The target is a DUF3617 family protein from Sphingomonadales.

Target sequence: MMKTTAFLAAIVAATTATAATAQTFTFQSMANSPAMAMSNKAPDGRTYGAAAFSGSGETSWADGKKSKYTFKCITMSQPPHDSIFMSHMMCDVAASDGNFFVTFGCNNMSADEQGCVGGLAGTSGVYAGKSGGLTSHGKGAASNGTGQWND

Starting minibinder sequence: GRFAGAAAYRKRVEQMTEEELEMNIGILKVNLKYARKANPAKAEMLAEMVKLAEEQLEKVRRR

Structure prediction before any mutation:
């Protein structure tokens, strides 16, 4: 009864001791031309649309390690009066050390720059079961930013 | 109180360069502007992130 509970707690504590601590990173990426895109300019002058695209990039970890990744994303615009973001994006990321999913929302910082805030959800490898956050700056096909995986 | 992941964000901020802090603050502020009208809980989180990043930027500039 109490021995069994204590034994299982000790095993769980040992496995949690091997879990990665929060780890910060920077990243740079480049998007390929969209595989699918739709857009229309509304009478109010805004462009509404959606796209599916892929790309690749590199993560630089605070400990000096680097890992390469590829991604596939979908993005779509949002109505301005009903949201806090001009657009949303969801990305499935495949890195050399595991996979994770990113969801984030974006607003224009200027005519050709976007600022995005988002979250991370690990799906496999070293990321399995972890969450995190990131910010991203985009200009053209290039993006860069910072993030962290939570403990 | 604090938001989920606040301790991790504080660590992230402490490792940013001055240029990274400036960009991060810019991203957060543009999103905070829109969140204030549409989602007060999100706006509080973004405002706390801005506060943490601005405090660190001041420290980095004093070095």
């Amino acid at each position: 009864m109490m021995k069994t509970t204590a034994f299982l707690a000790a095993i769980v504590a040992a496995t949690t001791a091997t879990a990665a601590t929060a780890q910060t990173f920077t990243f740079q990426s480049m998007a390929n031309s969209p595989a699918m895109a739709m857009s229309n300019k509304a009478p109010d002058g805004r462009t509404y649309g959606a796209a599916a695209f892929s790309g690749s990039g590199e993560t630089s970890w605070a400990d000096g390690k680097k890992s390469k990744y590829t991604f596939k994303c979908i993005t779509m615009s949002q109505p301005p009066h009903d949201s806090i973001f001009m657009s949303h994006m969801m990305c499935d990321v495949a890195a050399s050390d595991g996979n994770f999913f990113v969801t984030f929302g974006c607003n224009n910082m200027s005519a050709d720059e976007q600022g995005c805030v988002g979250g991370l959800a690990g799906t496999s490898g070293v990321y399995a079961g972890k969450s995190g956050g990131l910010t991203s700056h985009g200009k053209g096909a290039a993006s860069n930013g910072t993030g962290q995986w939570n403990d | 109180g604090r938001f989920a992941g606040a301790a991790a964000y504080r660590k992230r901020v402490e490792q940013m360069t001055e240029e990274e802090l400036e960009m991060n603050i810019g991203i957060l502020k543009v999103n905070l502007k829109y969140a204030r009208k549409a989602n007060p809980a999100k706006a509080e989180m973004l405002a706390e992130m801005v506060k943490l990043a601005e405090e660190q930027l001041e420290k980095v500039r004093r070095r």

All structures and binding effects described here are computed predictions, not measurements.

## Variant 1: M23Q/N31H

M23Q/N31H comes out ahead of the starting design in the prediction. Both edits lie in the binder's second helix. Methionine 23 only rests against target H137, whereas glutamine also hydrogen-bonds to target H137 and N144. Histidine 31 keeps the asparagine's hydrogen bonds to target N107 and the G115 backbone, and extends its packing from target F85 and V117 to C106 and N107.

Some contacts fade, including binder R12's bond to target T135. Either edit could supply the gain, and both enter the reference, the best design so far.

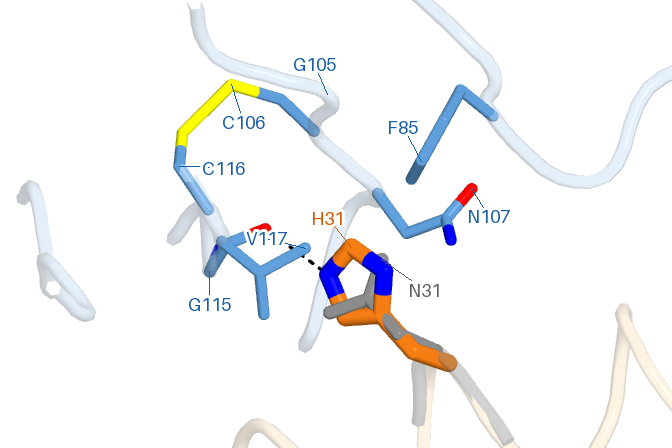
N31H near target F85, N107, G115 and V117, with the old side chain gray, the new one orange and target residues blue. Here and below, any dashes link polar atoms that lie close in one sampled model; some don't hold up in repeat predictions, and the text doesn't count them.

## Variant 2: Q15T/Y34Q

The calculation rates Q15T/Y34Q level with the reference, which stays as it is. In the first helix, threonine 15 meets target T24 just as glutamine does. In the second, glutamine 34 retains the tyrosine's contact with target I84 but loses N107. An aromatic ring at 34 seems dispensable in this setting.

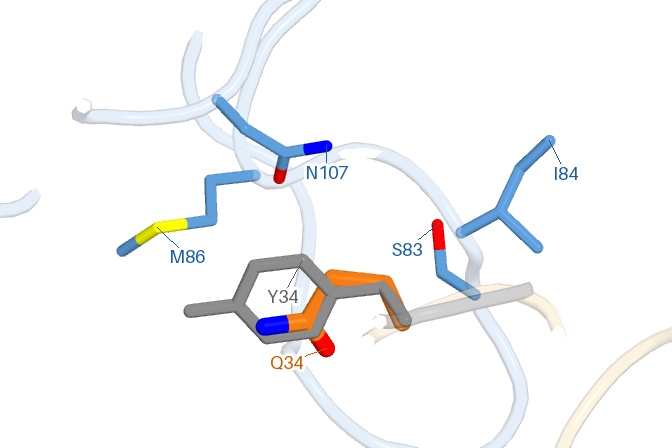
Y34Q beside target I84, M86 and N107.

## Variant 3: R12Q/E20H

R12Q/E20H is predicted to bind far worse and is dropped. In the reference, binder R12 reaches from the first helix across target L134 and T146–Q148, hydrogen-bonding to Q148 and the backbones of G133 and T146. Binder E20, in the second helix, leans on target T146.

The variant cannot be placed reliably, so its contacts are unknown. Glutamine may lack the reach for arginine's network, but E20H could contribute too.

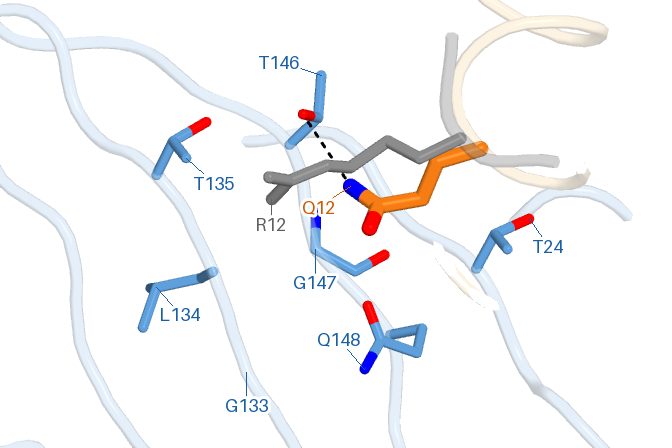
R12Q with target G133, L134 and T146–Q148.

## Variant 4: Q15F/I27T

Q15F/I27T falls far behind in the prediction, and neither edit is kept. No dependable bound structure emerges. The reference's I27, in the second helix, fits against target M109, G115 and H137, and a smaller, more polar threonine would plausibly fill that space poorly. The bulky phenylalanine at 15, where glutamine meets target T24, is another possible cause.

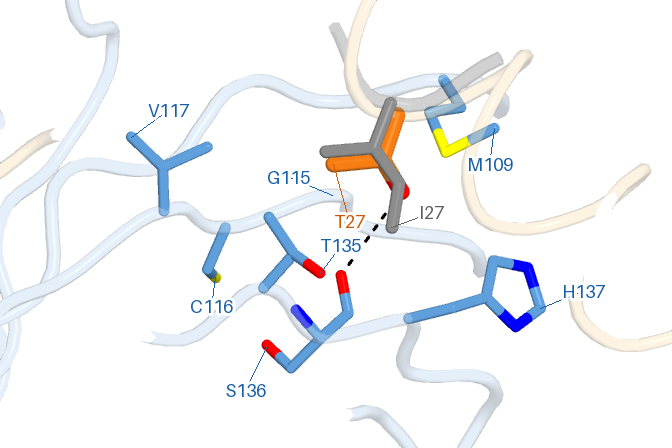
I27T among target M109, G115 and H137.

## Variant 5: R12L/Y34S

The calculation strongly disfavors R12L/Y34S, leaving the reference unchanged. The binder's placement is too uncertain to read contacts. Leucine cannot make any of arginine's side-chain hydrogen bonds, and serine offers little of the surface that tyrosine presents to target I84 and N107. Since glutamine is tolerated at 34, suspicion falls more on R12L, though serine's own effect is unknown.

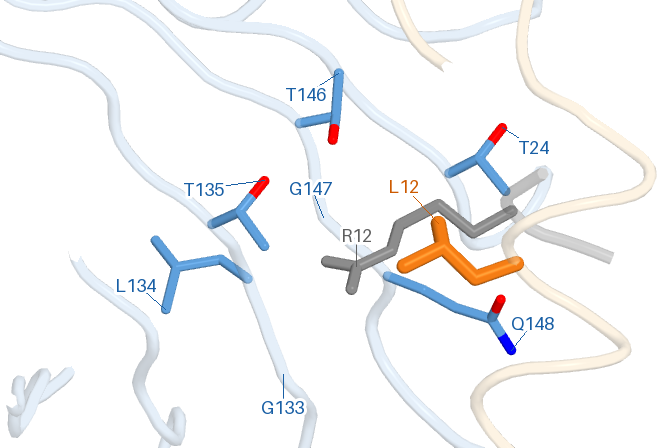
R12L alongside target G133, L134 and T146–Q148.

## Variant 6: A8I/H31Y

With A8I/H31Y, predicted binding is much worse, and the pair is discarded. The model finds no trustworthy arrangement of the complex. Both edits add bulk at existing contacts: binder A8, in the first helix, touches target Q148, while binder H31 nestles among target F85, C106, N107 and V117. Crowding at either site is plausible, and tyrosine could not reproduce histidine's hydrogen-bond geometry.

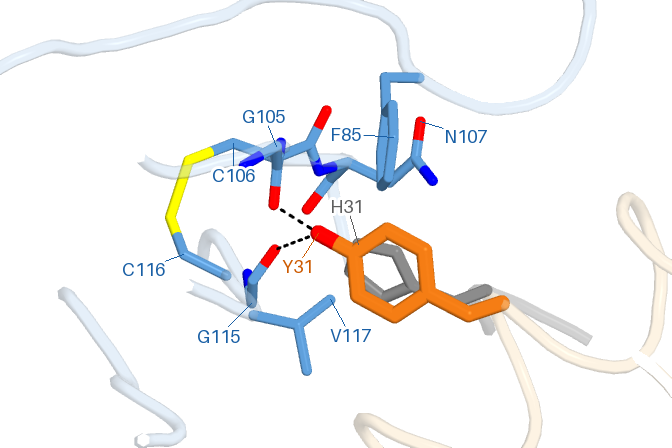
H31Y amid target F85, C106, N107, G115 and V117.

## Variant 7: N24D

N24D is predicted to bind better and joins the reference. This second-helix residue hydrogen-bonds to target T135 before and after the edit, but aspartate also packs against it. Binder R12 meanwhile loses its bond to the target's T146 backbone.

As the only edit, N24D earns the credit. A likely reason is that a charged carboxylate accepts a hydrogen bond from the threonine hydroxyl more strongly than a neutral amide does.

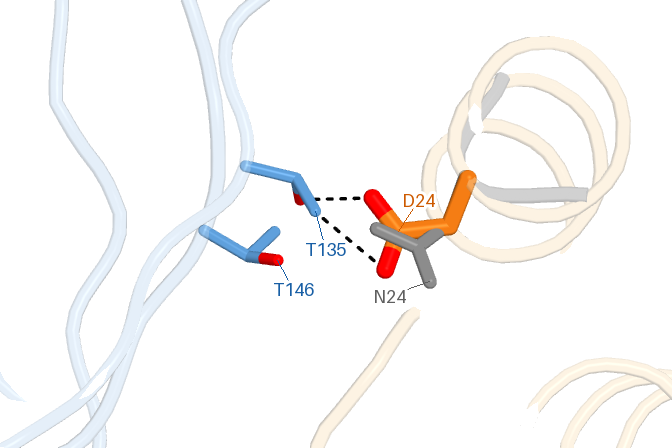
N24D next to target T135 and T146.

## Variant 8: R12N/V30L

R12N/V30L is heavily disfavored by the calculation and is set aside. Asparagine 12 hydrogen-bonds to target T146, Q148 and the G147 backbone, but gives up arginine's contacts with G133, L134 and T135. Leucine 30, in the second helix, adds target M109 to valine's contact with N107.

New contacts need not replace the value of old ones. The shorter reach at 12 is the likelier problem, although the edits are not separated.

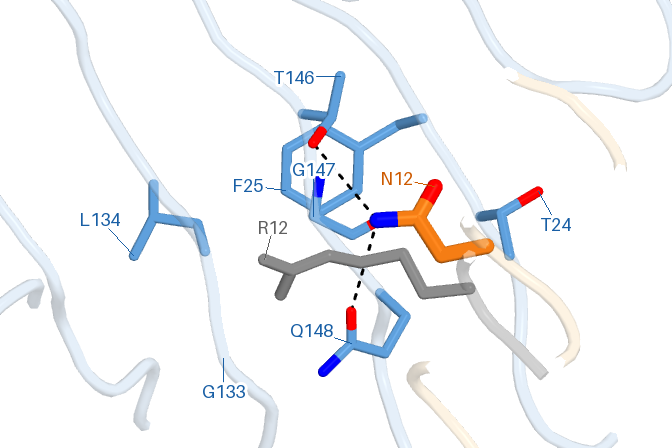
R12N near target T24, G133, L134 and T146–Q148.

## Variant 9: A38K/L46F

The prediction puts A38K/L46F ahead, and both edits pass into the reference. In the loop after the binder's second helix, alanine 38 touches target S83; lysine instead reaches the P80 backbone and hydrogen-bonds to it. In the third helix, leucine 46 has no consistent partner on the target, whereas phenylalanine meets V117, a good nonpolar match. Binder Y34 also shifts from target I84 to M86. Either new contact could explain the gain.

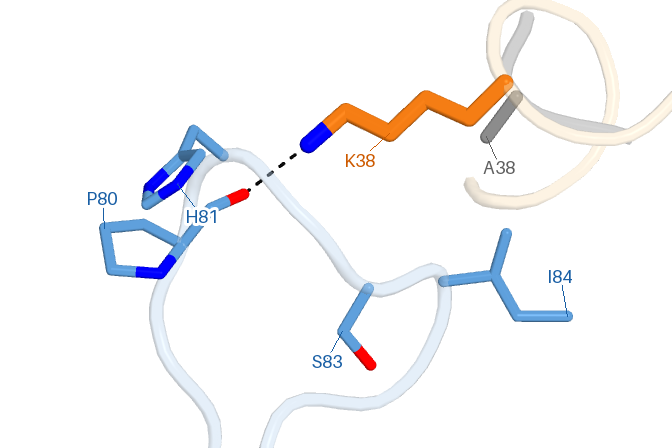
A38K beside target P80, H81, S83 and I84.

## Variant 10: Q15R/G26A

Q15R/G26A makes no appreciable difference in the prediction and is not adopted. Arginine 15 keeps the contact with target T24 and extends to A62, without adding a hydrogen bond. Position 26, in the binder's second helix, only grazes target M109 as either glycine or alanine. Both positions appear peripheral.

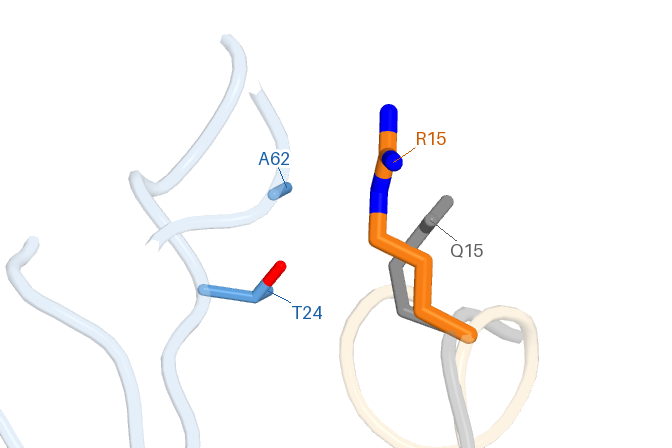
Q15R with target T24 and A62.

## Variant 11: H31N/K38H

H31N/K38H comes out behind in the prediction, so the reference stands. Asparagine 31 preserves the hydrogen bonds to target N107 and the G115 backbone but loses the ring's packing, including that against target F85, C106 and V117. Histidine 38 merely brushes target P80 and S83, without lysine's backbone bond. Either loss may matter, and new contacts from binder I27, V30 and F46 do not compensate.

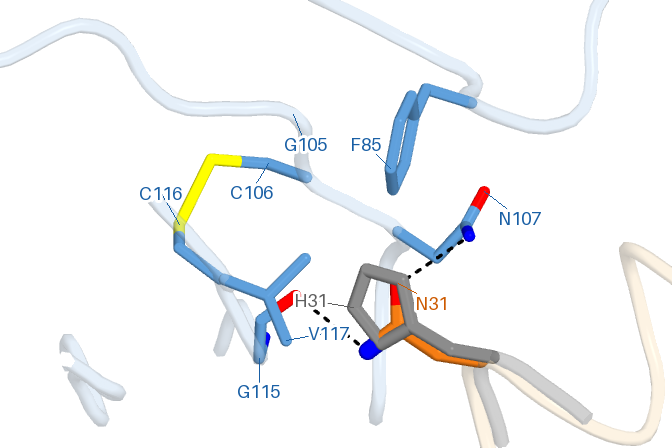
H31N among target F85, C106, N107, G115 and V117.

## Variant 12: M16F/Y34L

The calculation disfavors M16F/Y34L, and it goes no further. In the loop between the binder's first two helices, phenylalanine 16 adds target T24 and T26 to methionine's contact with T146. Leucine 34 keeps target N107 but loses M86. Binder R12 also rearranges, trading its bond to the target's G133 backbone for one to the T146 backbone. That disturbance or the lost M86 contact may outweigh the added surface.

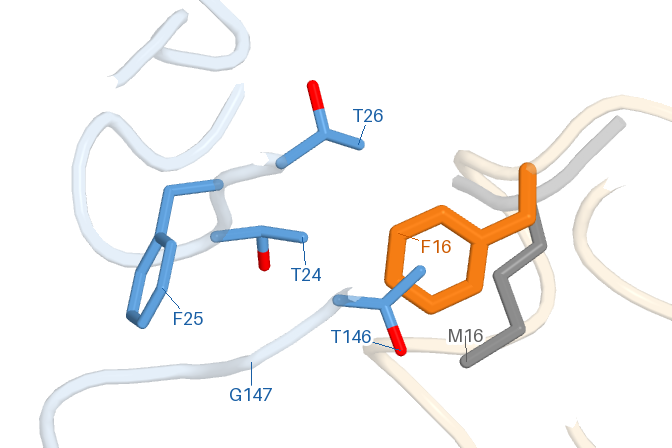
M16F against target T24, T26 and T146.

## Variant 13: F46S

F46S alone is predicted to bind far worse, and phenylalanine stays. Serine no longer holds contact with target V117, and binder Y34's renewed contact with target I84 does not make up for it.

This isolates the value of a large hydrophobic residue at 46. The earlier leucine also lacks a lasting target contact, so the size of the drop suggests that serine may additionally weaken the binder's own packing.

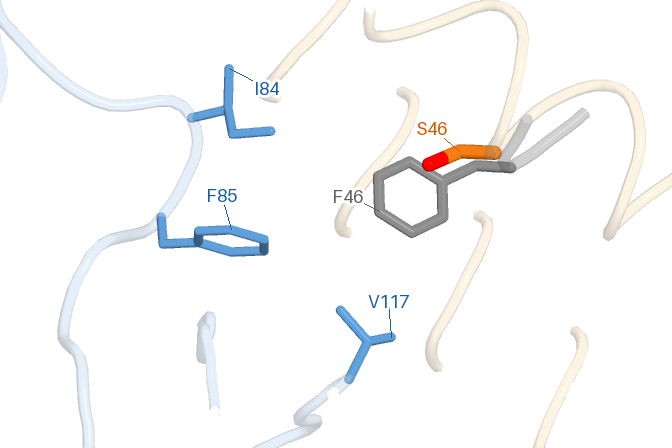
F46S near target I84, F85 and V117.

## Variant 14: Q15R

On its own, Q15R ties with the reference in the prediction and is not retained. Arginine again adds target A62 to glutamine's contact with T24. The extra touch brings no evident benefit, which also suggests that variant 10 hides no trade-off between its edits.

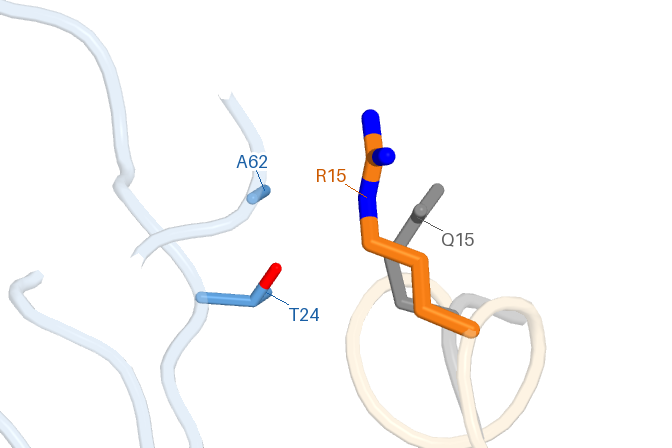
Q15R beside target T24 and A62.

## Variant 15: R12L/H31N

R12L/H31N lands far behind in the prediction and is rejected. Leucine 12 touches only target T24 and G147, losing the hydrogen bonds to Q148 and the G133 backbone. Asparagine 31 again keeps its hydrogen bonds while shedding the ring's packing. The drop exceeds that of variant 11, which shares H31N, pointing to a substantial cost for R12L.

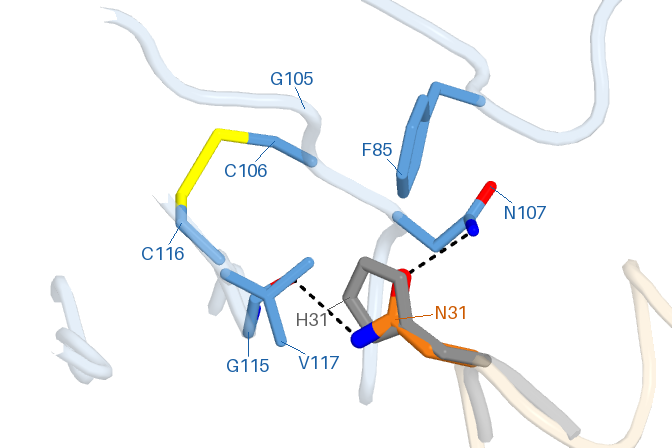
H31N with target F85, N107, G115 and V117.

## Variant 16: M16R/K38H

Predicted binding is much worse for M16R/K38H, and the reference is kept. Arginine 16 contacts target T146 as methionine does, while histidine 38 rests against target P80 without the backbone bond. Elsewhere, binder H31 loses its bond to the target's G115 backbone, and binder Y34 picks up target R46, I84 and F85. The binder seems to shift, but the contacts do not clearly explain so large a drop.

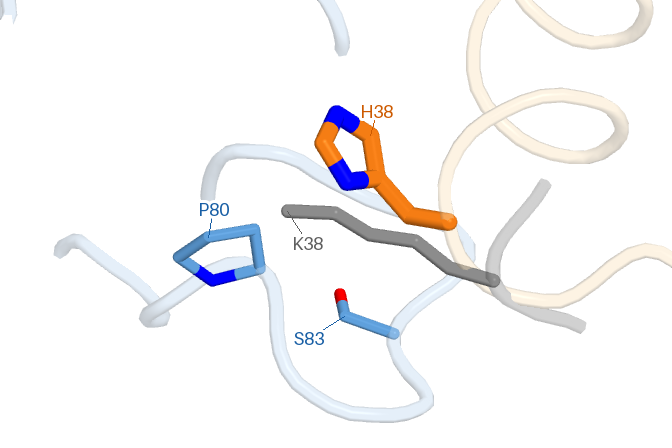
K38H near target P80 and S83, with the old binder laid onto the new pose.

## Variant 17: R12E/L28I

The calculation places R12E/L28I far behind, and neither edit is carried forward. Glutamate 12 reverses the charge and retains only target Q148; it cannot donate a hydrogen bond to a backbone carbonyl as arginine can. In the second helix, isoleucine 28 loses leucine's already faint contact with target V117. Binder R2 now reaches target L134 and T146, and binder F3 meets V117, suggesting a rearrangement once R12 is gone.

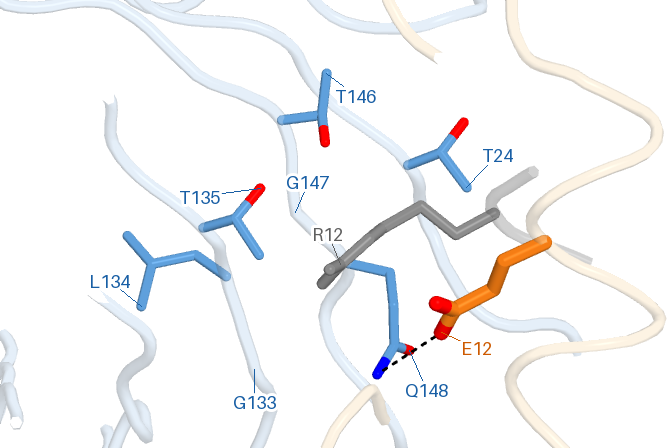
R12E alongside target G133, L134 and T146–Q148.

## Variant 18: R12K/Q15K

R12K/Q15K is predicted to bind worse and does not replace the reference. Lysine 12 hydrogen-bonds to the side chain and backbone of target T146 but loses G133, L134 and Q148. Lysine 15 keeps the contact with target T24.

This is the mildest setback among variants that replace R12. Length and positive charge probably help, while arginine's broad guanidinium group bridges partners that lysine's single amine cannot.

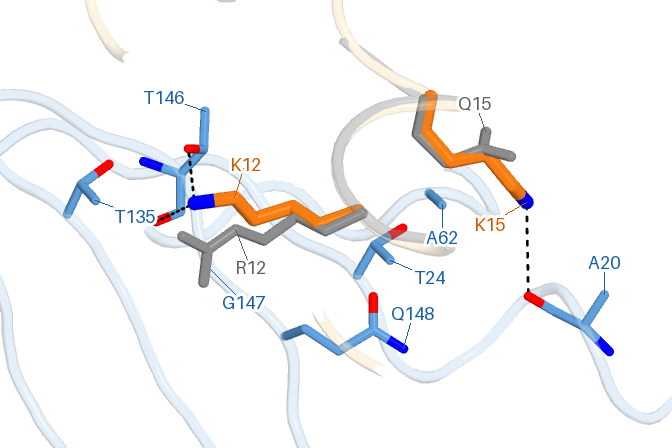
R12K/Q15K with target T24, A62 and T146–Q148.

## What this target wants

The overall best design is variant 9, which carries M23Q/N24D/N31H/A38K/L46F. It is predicted to bind far better than the starting design, with a confidently modelled interface.

Final sequence: GRFAGAAAYRKRVEQMTEEELEQDIGILKVHLKYARKKNPAKAEMFAEMVKLAEEQLEKVRRR

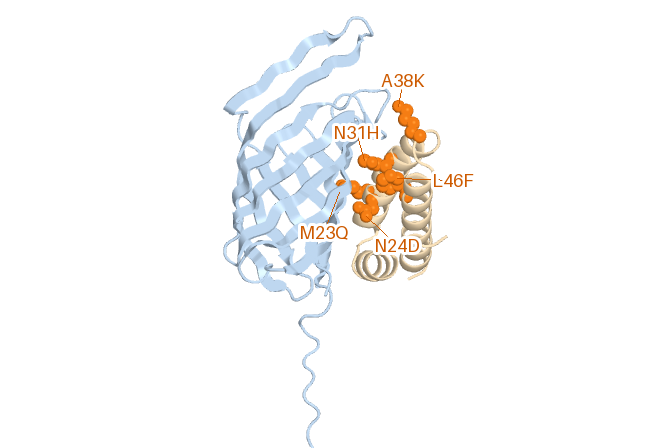
The final complex, with the target pale blue, the binder pale orange and side chains that differ from the start as orange spheres.

The predictions favor arginine at binder position 12, spanning the target's strands from the G133 backbone to Q148. Every variant replacing it falls behind, though each also carries a second edit.

Along the binder's second helix, they favor polar residues matched to polar partners: aspartate 24 for target T135, glutamine 23 for target H137 and N144, and histidine 31, which combines hydrogen bonds to target N107 and G115 with ring packing. Nonpolar isoleucine 27 covers target M109. Farther along the binder, they favor phenylalanine 46 against target V117 and lysine 38 reaching the target's P80 backbone. Single edits support only D24 and F46; the other preferences are inferred from pairs.

Binder position 15 tolerates threonine or arginine, and position 26 accepts alanine, with no predicted gain. The calculations argue most clearly against shortening residue 12 or making residue 46 small and polar. More tentatively, they advise against enlarging residues 8 and 31, making 27 polar, replacing methionine 16 or putting histidine at 38.